Biochemist: The site is a mostly helical patch on a LysR family transcriptional regulator from Bacilli, where hydrophobic side chains lie among glutamates and a few basic residues. How does a nanobody cover the greasy parts while accommodating the charges?

The target sequence: MELRTLRYFCTVAEEHAISKAATVLNITQPTLSRQMHDLELELGVELFYRENKGIMLTEEGIFLKIEQNRYCH

The starting nanobody, numbered sequentially rather than by an antibody scheme: QVKLEESGGGLVQAGGSLRLSCAASGRTFSIYAVGWFRQTPGKERELVAAILMESGRTHYADSVKGRFTISRDNAKSTVYLQMNSLKPEDTAVYYCAAVLYSDEKMYWGPGTQVTVSS

The predicted pose of the binder on its target:
């Protein structure tokens, strides 16, 4: 699991939208979406879910954010 | 904003027990999760245990599974870490940290020293 992928994860979590996170990271939305799906496959869990106000972290996503906090800065 | 304060640290012999408390004040309704971390000199802080405040679901580091129990008292806005069967390698400064719904920043307490002697 790459440090870059963890930074992408944190940015998606903070922005609550793939499109906004992609803009912040200066990468394409399809690239970011693929990276997040690949992360979920690597970990064997879902990290995000969609609700009315955008993308939110699952419980597993929250634990990942807490565990990997030092890479989210 | 949220303020966290740890208590319950101290000196204990190997095999003993301690109970740490993390008392939260301020906008405590905004706390989604609390984690306990520990740090020894020259090493990065590591997650020990975490609890989700609404569901009560917990997560533990492999090194502490079966020995440590994290719990919460939502009425007191307090999270506990029960540490049993303590080992010298558990010696560290222990920090609680809170994750808020509305703020992506983690809020940290000042830490409490736990020392386990052989």
């Amino acid at each position: 699991m790459e440090l870059r992928t963890l930074r992408y994860f944190c940015t998606v979590a903070e922005e609550h939208a793939i499109s906004k996170a992609a803009t912040v990271l200066n990468i394409t939305q399809p690239t970011l979406s693929r990276q997040m799906h690949d992360l979920e496959l690597e970990l064997g869990v879902e990290l995000f879910y969609r609700e009315n106000k955008g993308i939110m972290l699952t419980e597993e996503g929250i634990f990942l954010k807490i565990e990997q906090n030092r890479y989210c800065h | 904003q949220v303020k966290l304060e740890e208590s319950g640290g101290g000196l204990v012999q190997a095999g003993g027990s301690l109970r740490l408390s993390c008392a939260a004040s301020g906008r405590t309704f905004s706390i989604y999760a609390v984690g306990w971390f520990r740090q020894t000199p020259g090493k990065e802080r590591e997650l020990v245990a975490a609890i989700l405040m609404e569901s009560g679901r917990t997560h533990y580091a492999d090194s502490v599974k079966g020995r440590f129990t994290i719990s919460r008292d939502n009425a007191k806005s307090t999270v506990y870490l029960q540490m049993n069967s303590l080992k010298p390698e558990d010696t560290a400064v222990y920090y609680c940290a809170a994750v808020l719904y509305s703020d992506e920043k983690m809020y940290w307490g000042p830490g409490t020293q736990v020392t386990v002697s052989s």

Structural biologist: Every structure and outcome here is predicted by a model, not measured in an experiment. At the start, the binder's Phe37, Leu47, Ala50 and Val99 gather around target Ile66, while its Tyr32, Leu52 and His59 cover target Ile62 and Phe63. Binder Arg57 pairs with target Glu59 and Glu60, and binder Glu44 with target Arg70. This design is the baseline until another surpasses it.

Biochemist: The first trial changes alanine 33 to asparagine, alanine 50 to leucine and arginine 57 to histidine. What happens?

Structural biologist: Predicted affinity decreases sharply. In the baseline, Ala33 in CDR1 grazes target Ile62 and Ile66. In CDR2, Ala50 lies against target Phe63 and Ile66, and Arg57 forms its salt bridges and leans on Phe63. The variant has no reliable pose, so crowding and lost charge pairing are only possibilities.

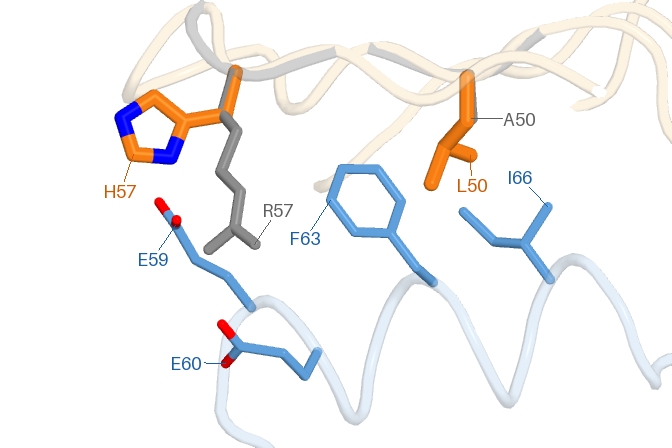
Arginine 57 to histidine and alanine 50 to leucine near target Glu59, Glu60, Phe63 and Ile66, with old side chains gray, new ones orange and target residues blue. The close-ups each come from a single predicted structure, whose polar contacts are dashed; some don't hold up in repeat predictions, and the text doesn't count them.

Biochemist: What about lysine 105 to tryptophan, in CDR3?

Structural biologist: That is predicted to weaken binding. Lys105 has no consistent contact with the target, and the variant cannot be placed with confidence, so the contacts offer no explanation.

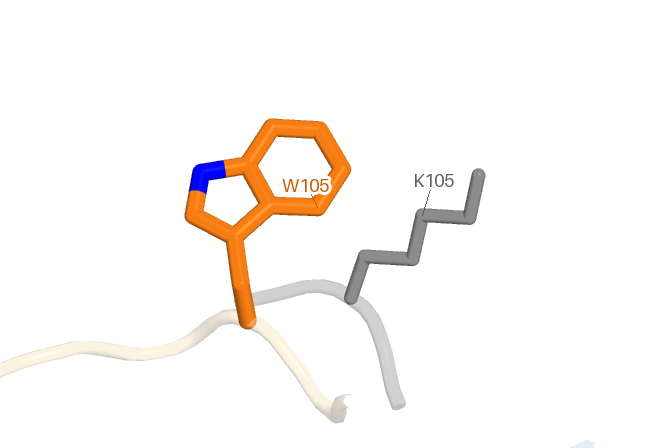
Lysine 105 to tryptophan, with no target residue near enough to draw.

Biochemist: Suppose we combine alanine 33 to glycine, serine 55 to alanine and arginine 57 to methionine.

Structural biologist: Predicted affinity falls steeply, and the pose is uncertain. Ser55 in CDR2 hydrogen bonds to target Glu59. Alanine cannot replace that hydroxyl, nor methionine the charge of Arg57, so the acidic patch may lose its partners. Glycine could also loosen CDR1.

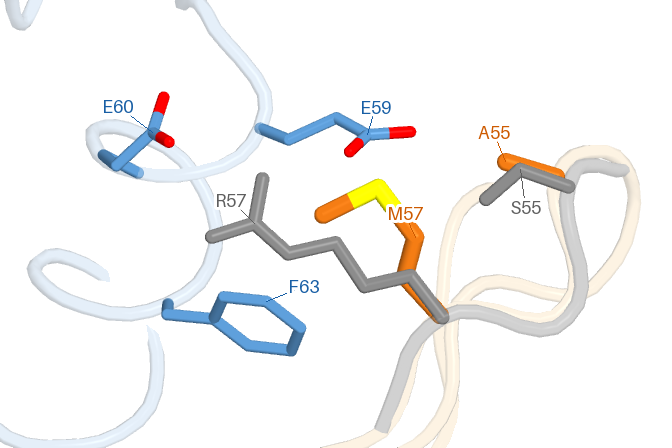
Arginine 57 to methionine and serine 55 to alanine, with target Glu59, Glu60 and Phe63.

Biochemist: And glutamate 104 to aspartate?

Structural biologist: Predicted affinity is essentially unchanged. Glu104 in CDR3 rests against target Glu14 and hydrogen bonds through its backbone to target Lys65. Aspartate still touches Glu14, bringing like charges close, and lacks that bond, apparently at little net cost.

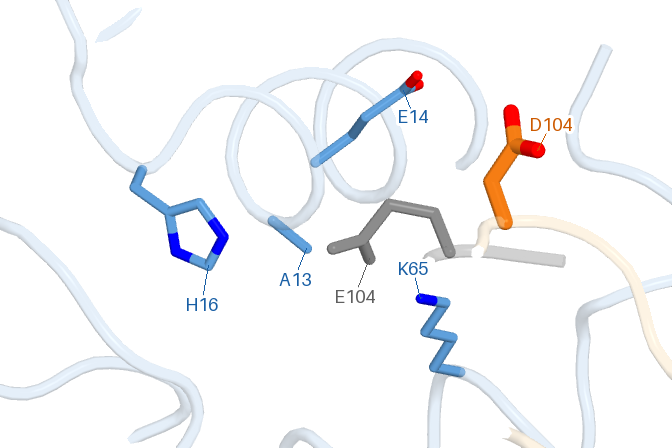
Glutamate 104 to aspartate, with target Ala13, Glu14, His16 and Lys65.

Biochemist: The next trial has leucine 52 to arginine, arginine 57 to serine and glutamate 104 to glutamine.

Structural biologist: Together they are predicted to weaken binding. Leu52 in CDR2 spans target Glu59, Ile62 and Phe63, whereas arginine keeps only Phe63. Ser57 makes no lasting contact, and the binder's Glu44 salt bridge and Ser55 hydrogen bond disappear. Gln104 does reach target Met56, Leu57 and Ile62, bonding to the Leu57 backbone, and binder Tyr32 and Val99 gain contacts, but the losses seem to outweigh these.

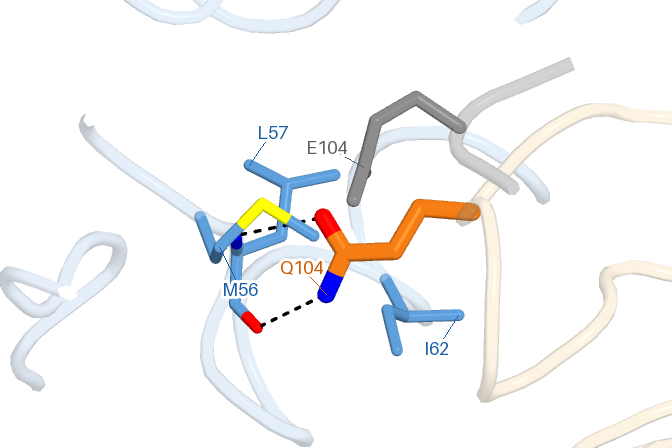
Glutamate 104 to glutamine, with target Met56, Leu57 and Ile62.

Biochemist: How about tyrosine 32 to leucine, alanine 50 to phenylalanine and leucine 52 to lysine?

Structural biologist: Predicted affinity decreases greatly, with no dependable pose. Tyr32 in CDR1 normally sits on target Ile62, so all three substitutions border the hydrophobic helix face. Phenylalanine may be too bulky and lysine too polar, but their effects cannot be separated.

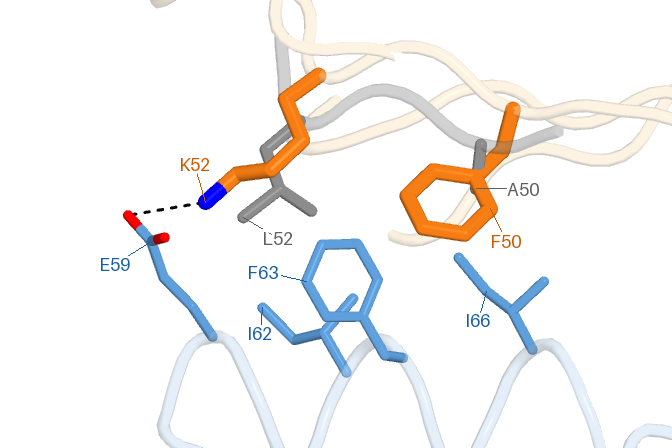
Leucine 52 to lysine and alanine 50 to phenylalanine, with target Glu59, Ile62, Phe63 and Ile66.

Biochemist: What does glutamate 104 to tryptophan do?

Structural biologist: It leaves predicted affinity about level, so the baseline stays. Tryptophan trades the contact with target Glu14 for His16, Met56, Leu57, Ile62 and Lys65, hydrogen bonds to His16 and keeps the backbone bond to Lys65. Why this broader contact brings no gain is unclear.

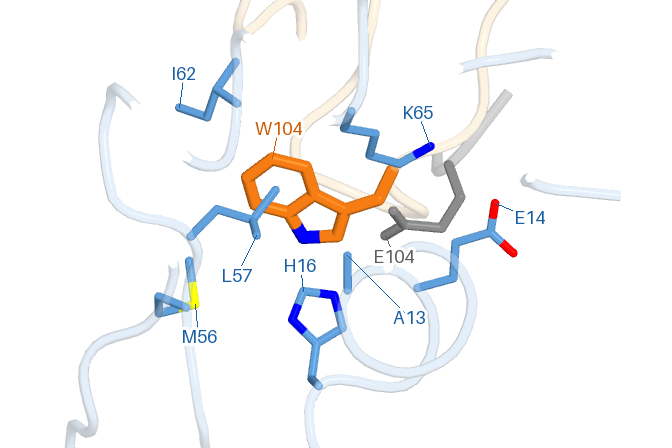
Glutamate 104 to tryptophan, with target His16, Met56, Leu57, Ile62 and Lys65.

Biochemist: And leucine 52 to proline?

Structural biologist: This is predicted to weaken binding severely, and no trustworthy pose emerges. Proline probably cannot match leucine's reach across target Glu59, Ile62 and Phe63, and its ring may distort CDR2.

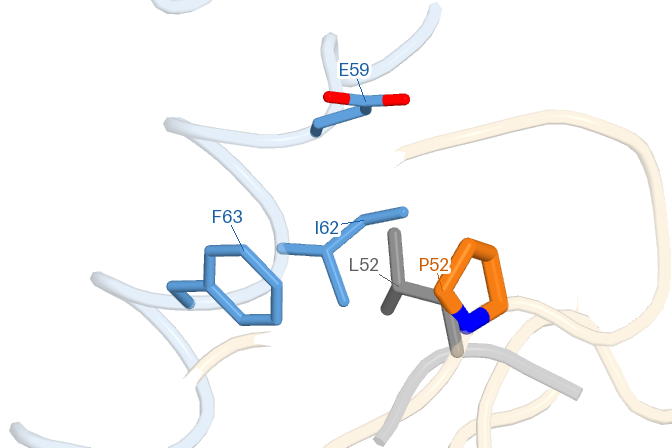
Leucine 52 to proline, with target Glu59, Ile62 and Phe63.

Biochemist: Take tyrosine 32 to alanine, alanine 50 to leucine and arginine 57 to proline together.

Structural biologist: There is a large decrease in predicted affinity, and placement is again uncertain. The set removes a ring from target Ile62, adds bulk beside Phe63 and Ile66, and takes away the partner of Glu59 and Glu60. Every variant that enlarges binder Ala50 fares badly, but always in company, so crowding remains a suspicion.

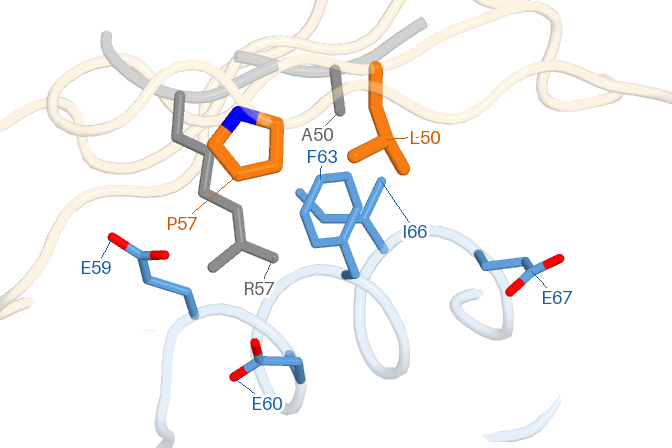
Alanine 50 to leucine and arginine 57 to proline, with target Glu59, Glu60, Phe63 and Ile66.

Biochemist: What about leucine 52 to asparagine?

Structural biologist: Predicted affinity decreases, and the pose is unresolved. Asparagine is close to leucine in size but polar, which suggests that target Ile62 and Phe63 need a hydrophobic neighbour here.

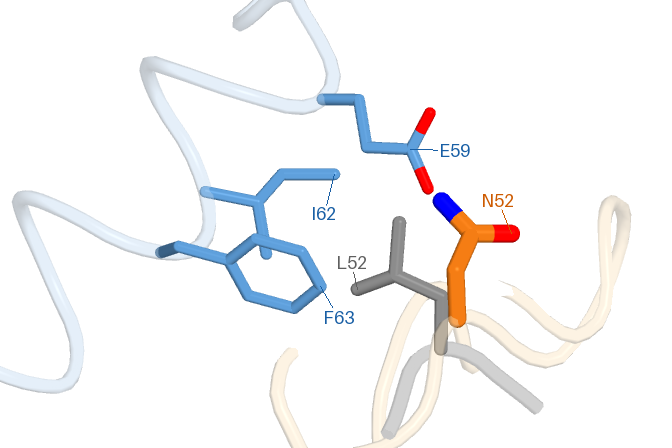
Leucine 52 to asparagine, with target Glu59, Ile62 and Phe63.

Biochemist: And serine 55 to glutamate?

Structural biologist: The substitution is predicted to weaken binding. The hydrogen bond to target Glu59 gives way to two neighbouring carboxylates, which likely repel each other.

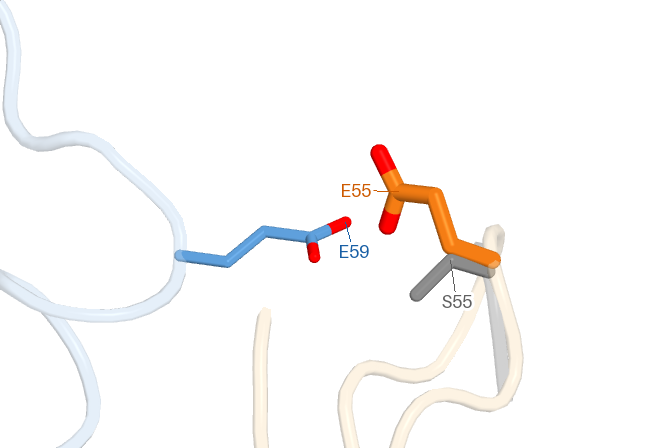
Serine 55 to glutamate, with target Glu59.

Biochemist: How does aspartate 103 to tyrosine fare, in CDR3?

Structural biologist: It is predicted to strengthen binding and becomes the baseline. Asp103 has no stable contact, whereas tyrosine nestles among target Ala13, His16, Met56, Leu57, Ile62 and Lys65 and hydrogen bonds to the Leu57 backbone. It takes over the backbone bond to Lys65 from binder Glu104, and the backbone of binder Ser102 now bonds to target His16. A ring with a polar tip seems well suited to this partly hydrophobic recess.

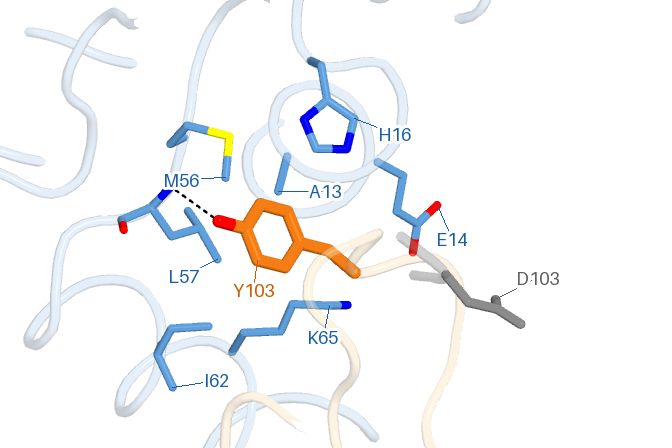
Aspartate 103 to tyrosine, with target Ala13, His16, Met56, Leu57, Ile62 and Lys65.

Biochemist: With Tyr103 in place, what about serine 55 to aspartate?

Structural biologist: Predicted affinity decreases. Like glutamate, aspartate replaces the hydrogen bond with a negative charge beside target Glu59. Both lengths of acid do harm, which points to charge as the cause.

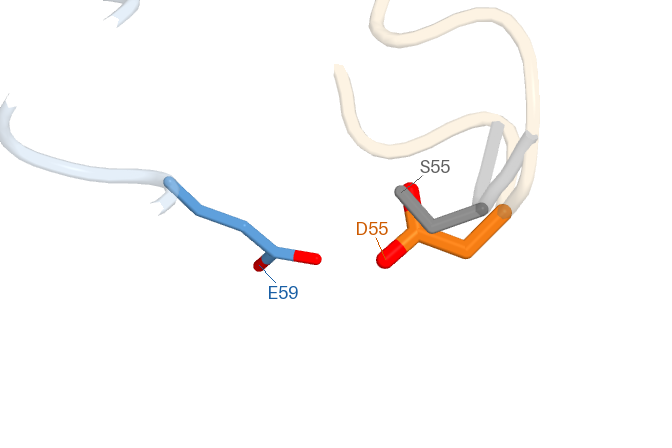
Serine 55 to aspartate, with target Glu59.

Biochemist: And tyrosine 101 to threonine, also in CDR3?

Structural biologist: Predicted affinity hardly moves, and the baseline stands. Tyr101 only brushes target His16 and Met56, and threonine still brushes His16. Binder Tyr103 slips away from target Ile62 without evident cost. The ring at 101 appears dispensable.

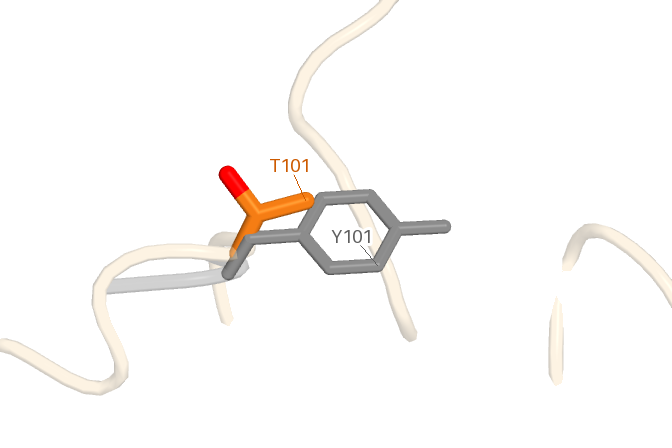
Tyrosine 101 to threonine, with no target residue within drawing range.

Biochemist: What happens with tyrosine 103 to lysine?

Structural biologist: That is predicted to weaken binding. Lysine merely skims target Lys65, giving up the ring's packing and hydrogen bonds, and binder Ser102 loses its bond to target His16. A flexible, charged chain seems a poor filling for the recess.

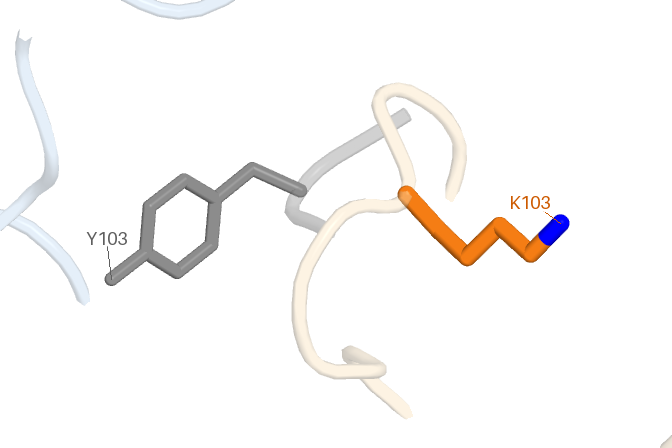
Tyrosine 103 to lysine, with no target residue close enough to show.

Biochemist: Now threonine 58 to leucine, tyrosine 103 to arginine and glutamate 104 to leucine.

Structural biologist: Predicted affinity decreases for this set. Position 58 in CDR2 only grazes target Phe63 either way. Arg103 trades tyrosine's contacts for a salt bridge with target Glu15, while Leu104 moves onto target Ala13 and Leu57 and makes the backbone bond to Lys65. Binder Glu44 packs closer to target Arg70, but binder Ala50 leaves Ile66 and Ser102 leaves His16. The gains apparently fall short, though no one substitution is isolated.

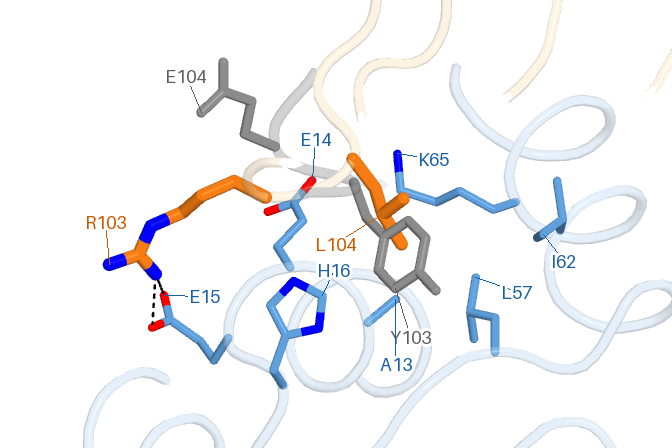
Tyrosine 103 to arginine and glutamate 104 to leucine, with target Ala13, Glu15, Leu57 and Lys65.

Biochemist: What of alanine 33 to proline, serine 55 to phenylalanine and tyrosine 103 to tryptophan?

Structural biologist: They are predicted to weaken binding drastically, leaving no credible pose. Proline may strain CDR1, phenylalanine cannot hydrogen bond to target Glu59, and tryptophan may fit the recess differently. This does not tell us how Trp103 would do alone.

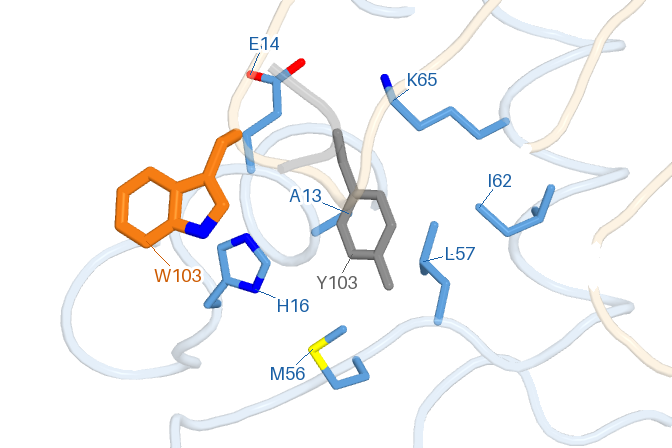
Tyrosine 103 to tryptophan, with target Ala13, His16, Met56, Leu57, Ile62 and Lys65.

Biochemist: And leucine 52 to aspartate?

Structural biologist: Predicted affinity drops a long way, with no convincing pose. Aspartate would remove hydrophobic cover from target Ile62 and Phe63 and put an acid near Glu59, which may be why the loss exceeds that with asparagine.

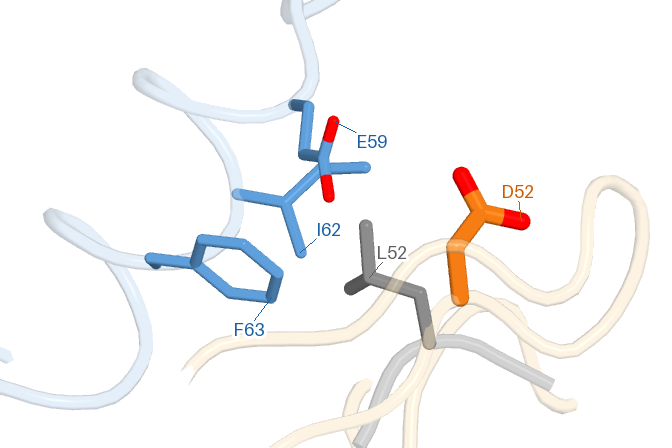
Leucine 52 to aspartate, with target Glu59, Ile62 and Phe63.

Biochemist: What about tyrosine 32 to lysine, leucine 52 to methionine and tyrosine 101 to aspartate?

Structural biologist: Predicted affinity increases, making this the new baseline. Lys32 still rests on target Ile62, presumably through its hydrocarbon stem. Met52 keeps leucine's contacts with target Glu59, Ile62 and Phe63, consistent with a hydrophobic preference. Asp101 only brushes target His16 and Met56, and binder Tyr103 loses its touch on Ile62. These contacts do not explain the gain, and no single substitution can be credited.

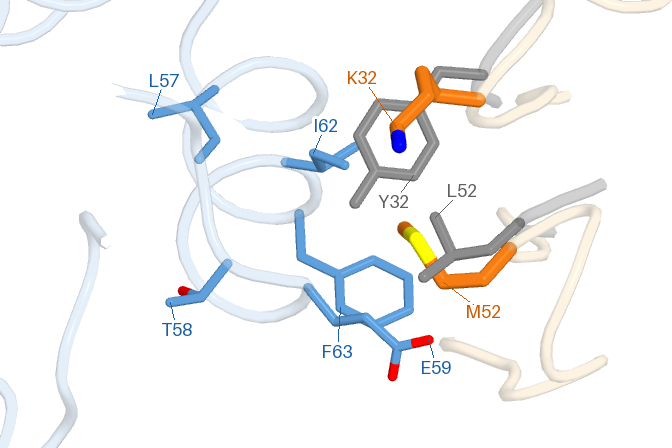
Leucine 52 to methionine and tyrosine 32 to lysine, with target Glu59, Ile62 and Phe63.

Biochemist: Which design comes out best overall?

Structural biologist: That one, carrying Lys32, Met52, Asp101 and Tyr103. It is predicted to bind far more strongly than the start, although confidence in the modelled interface is only moderate.

Its sequence: QVKLEESGGGLVQAGGSLRLSCAASGRTFSIKAVGWFRQTPGKERELVAAIMMESGRTHYADSVKGRFTISRDNAKSTVYLQMNSLKPEDTAVYYCAAVLDSYEKMYWGPGTQVTVSS

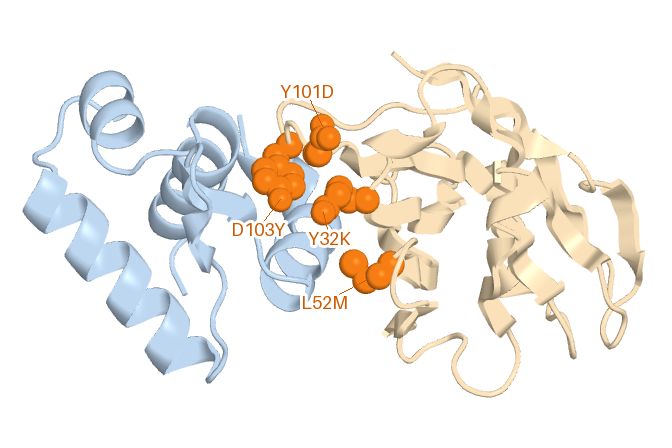
The final complex, with the target pale blue, the binder pale orange and side chains that differ from the start as orange spheres.

Biochemist: So what does this target want from a binder?

Structural biologist: The predictions favor hydrophobic cover over target Ile62, Phe63 and Ile66, with methionine or leucine at binder position 52, supported by Phe37, Leu47, Ala50 and Val99. They favor tyrosine at binder 103, filling the recess by target Ala13, His16, Met56 and Leu57 and bonding to the backbone there. The best design also keeps polar partners around that core: Ser55 and Arg57 for target Glu59 and Glu60, and Glu44 for target Arg70. Binder positions 101 and 104 look tolerant.

The predictions argue against acids at binder 55, asparagine, aspartate or proline at 52, lysine or aspartate at 103, and tryptophan at 105. Enlarging Ala50, altering Ala33 or replacing Arg57 also looks risky, though that evidence comes only from combined substitutions.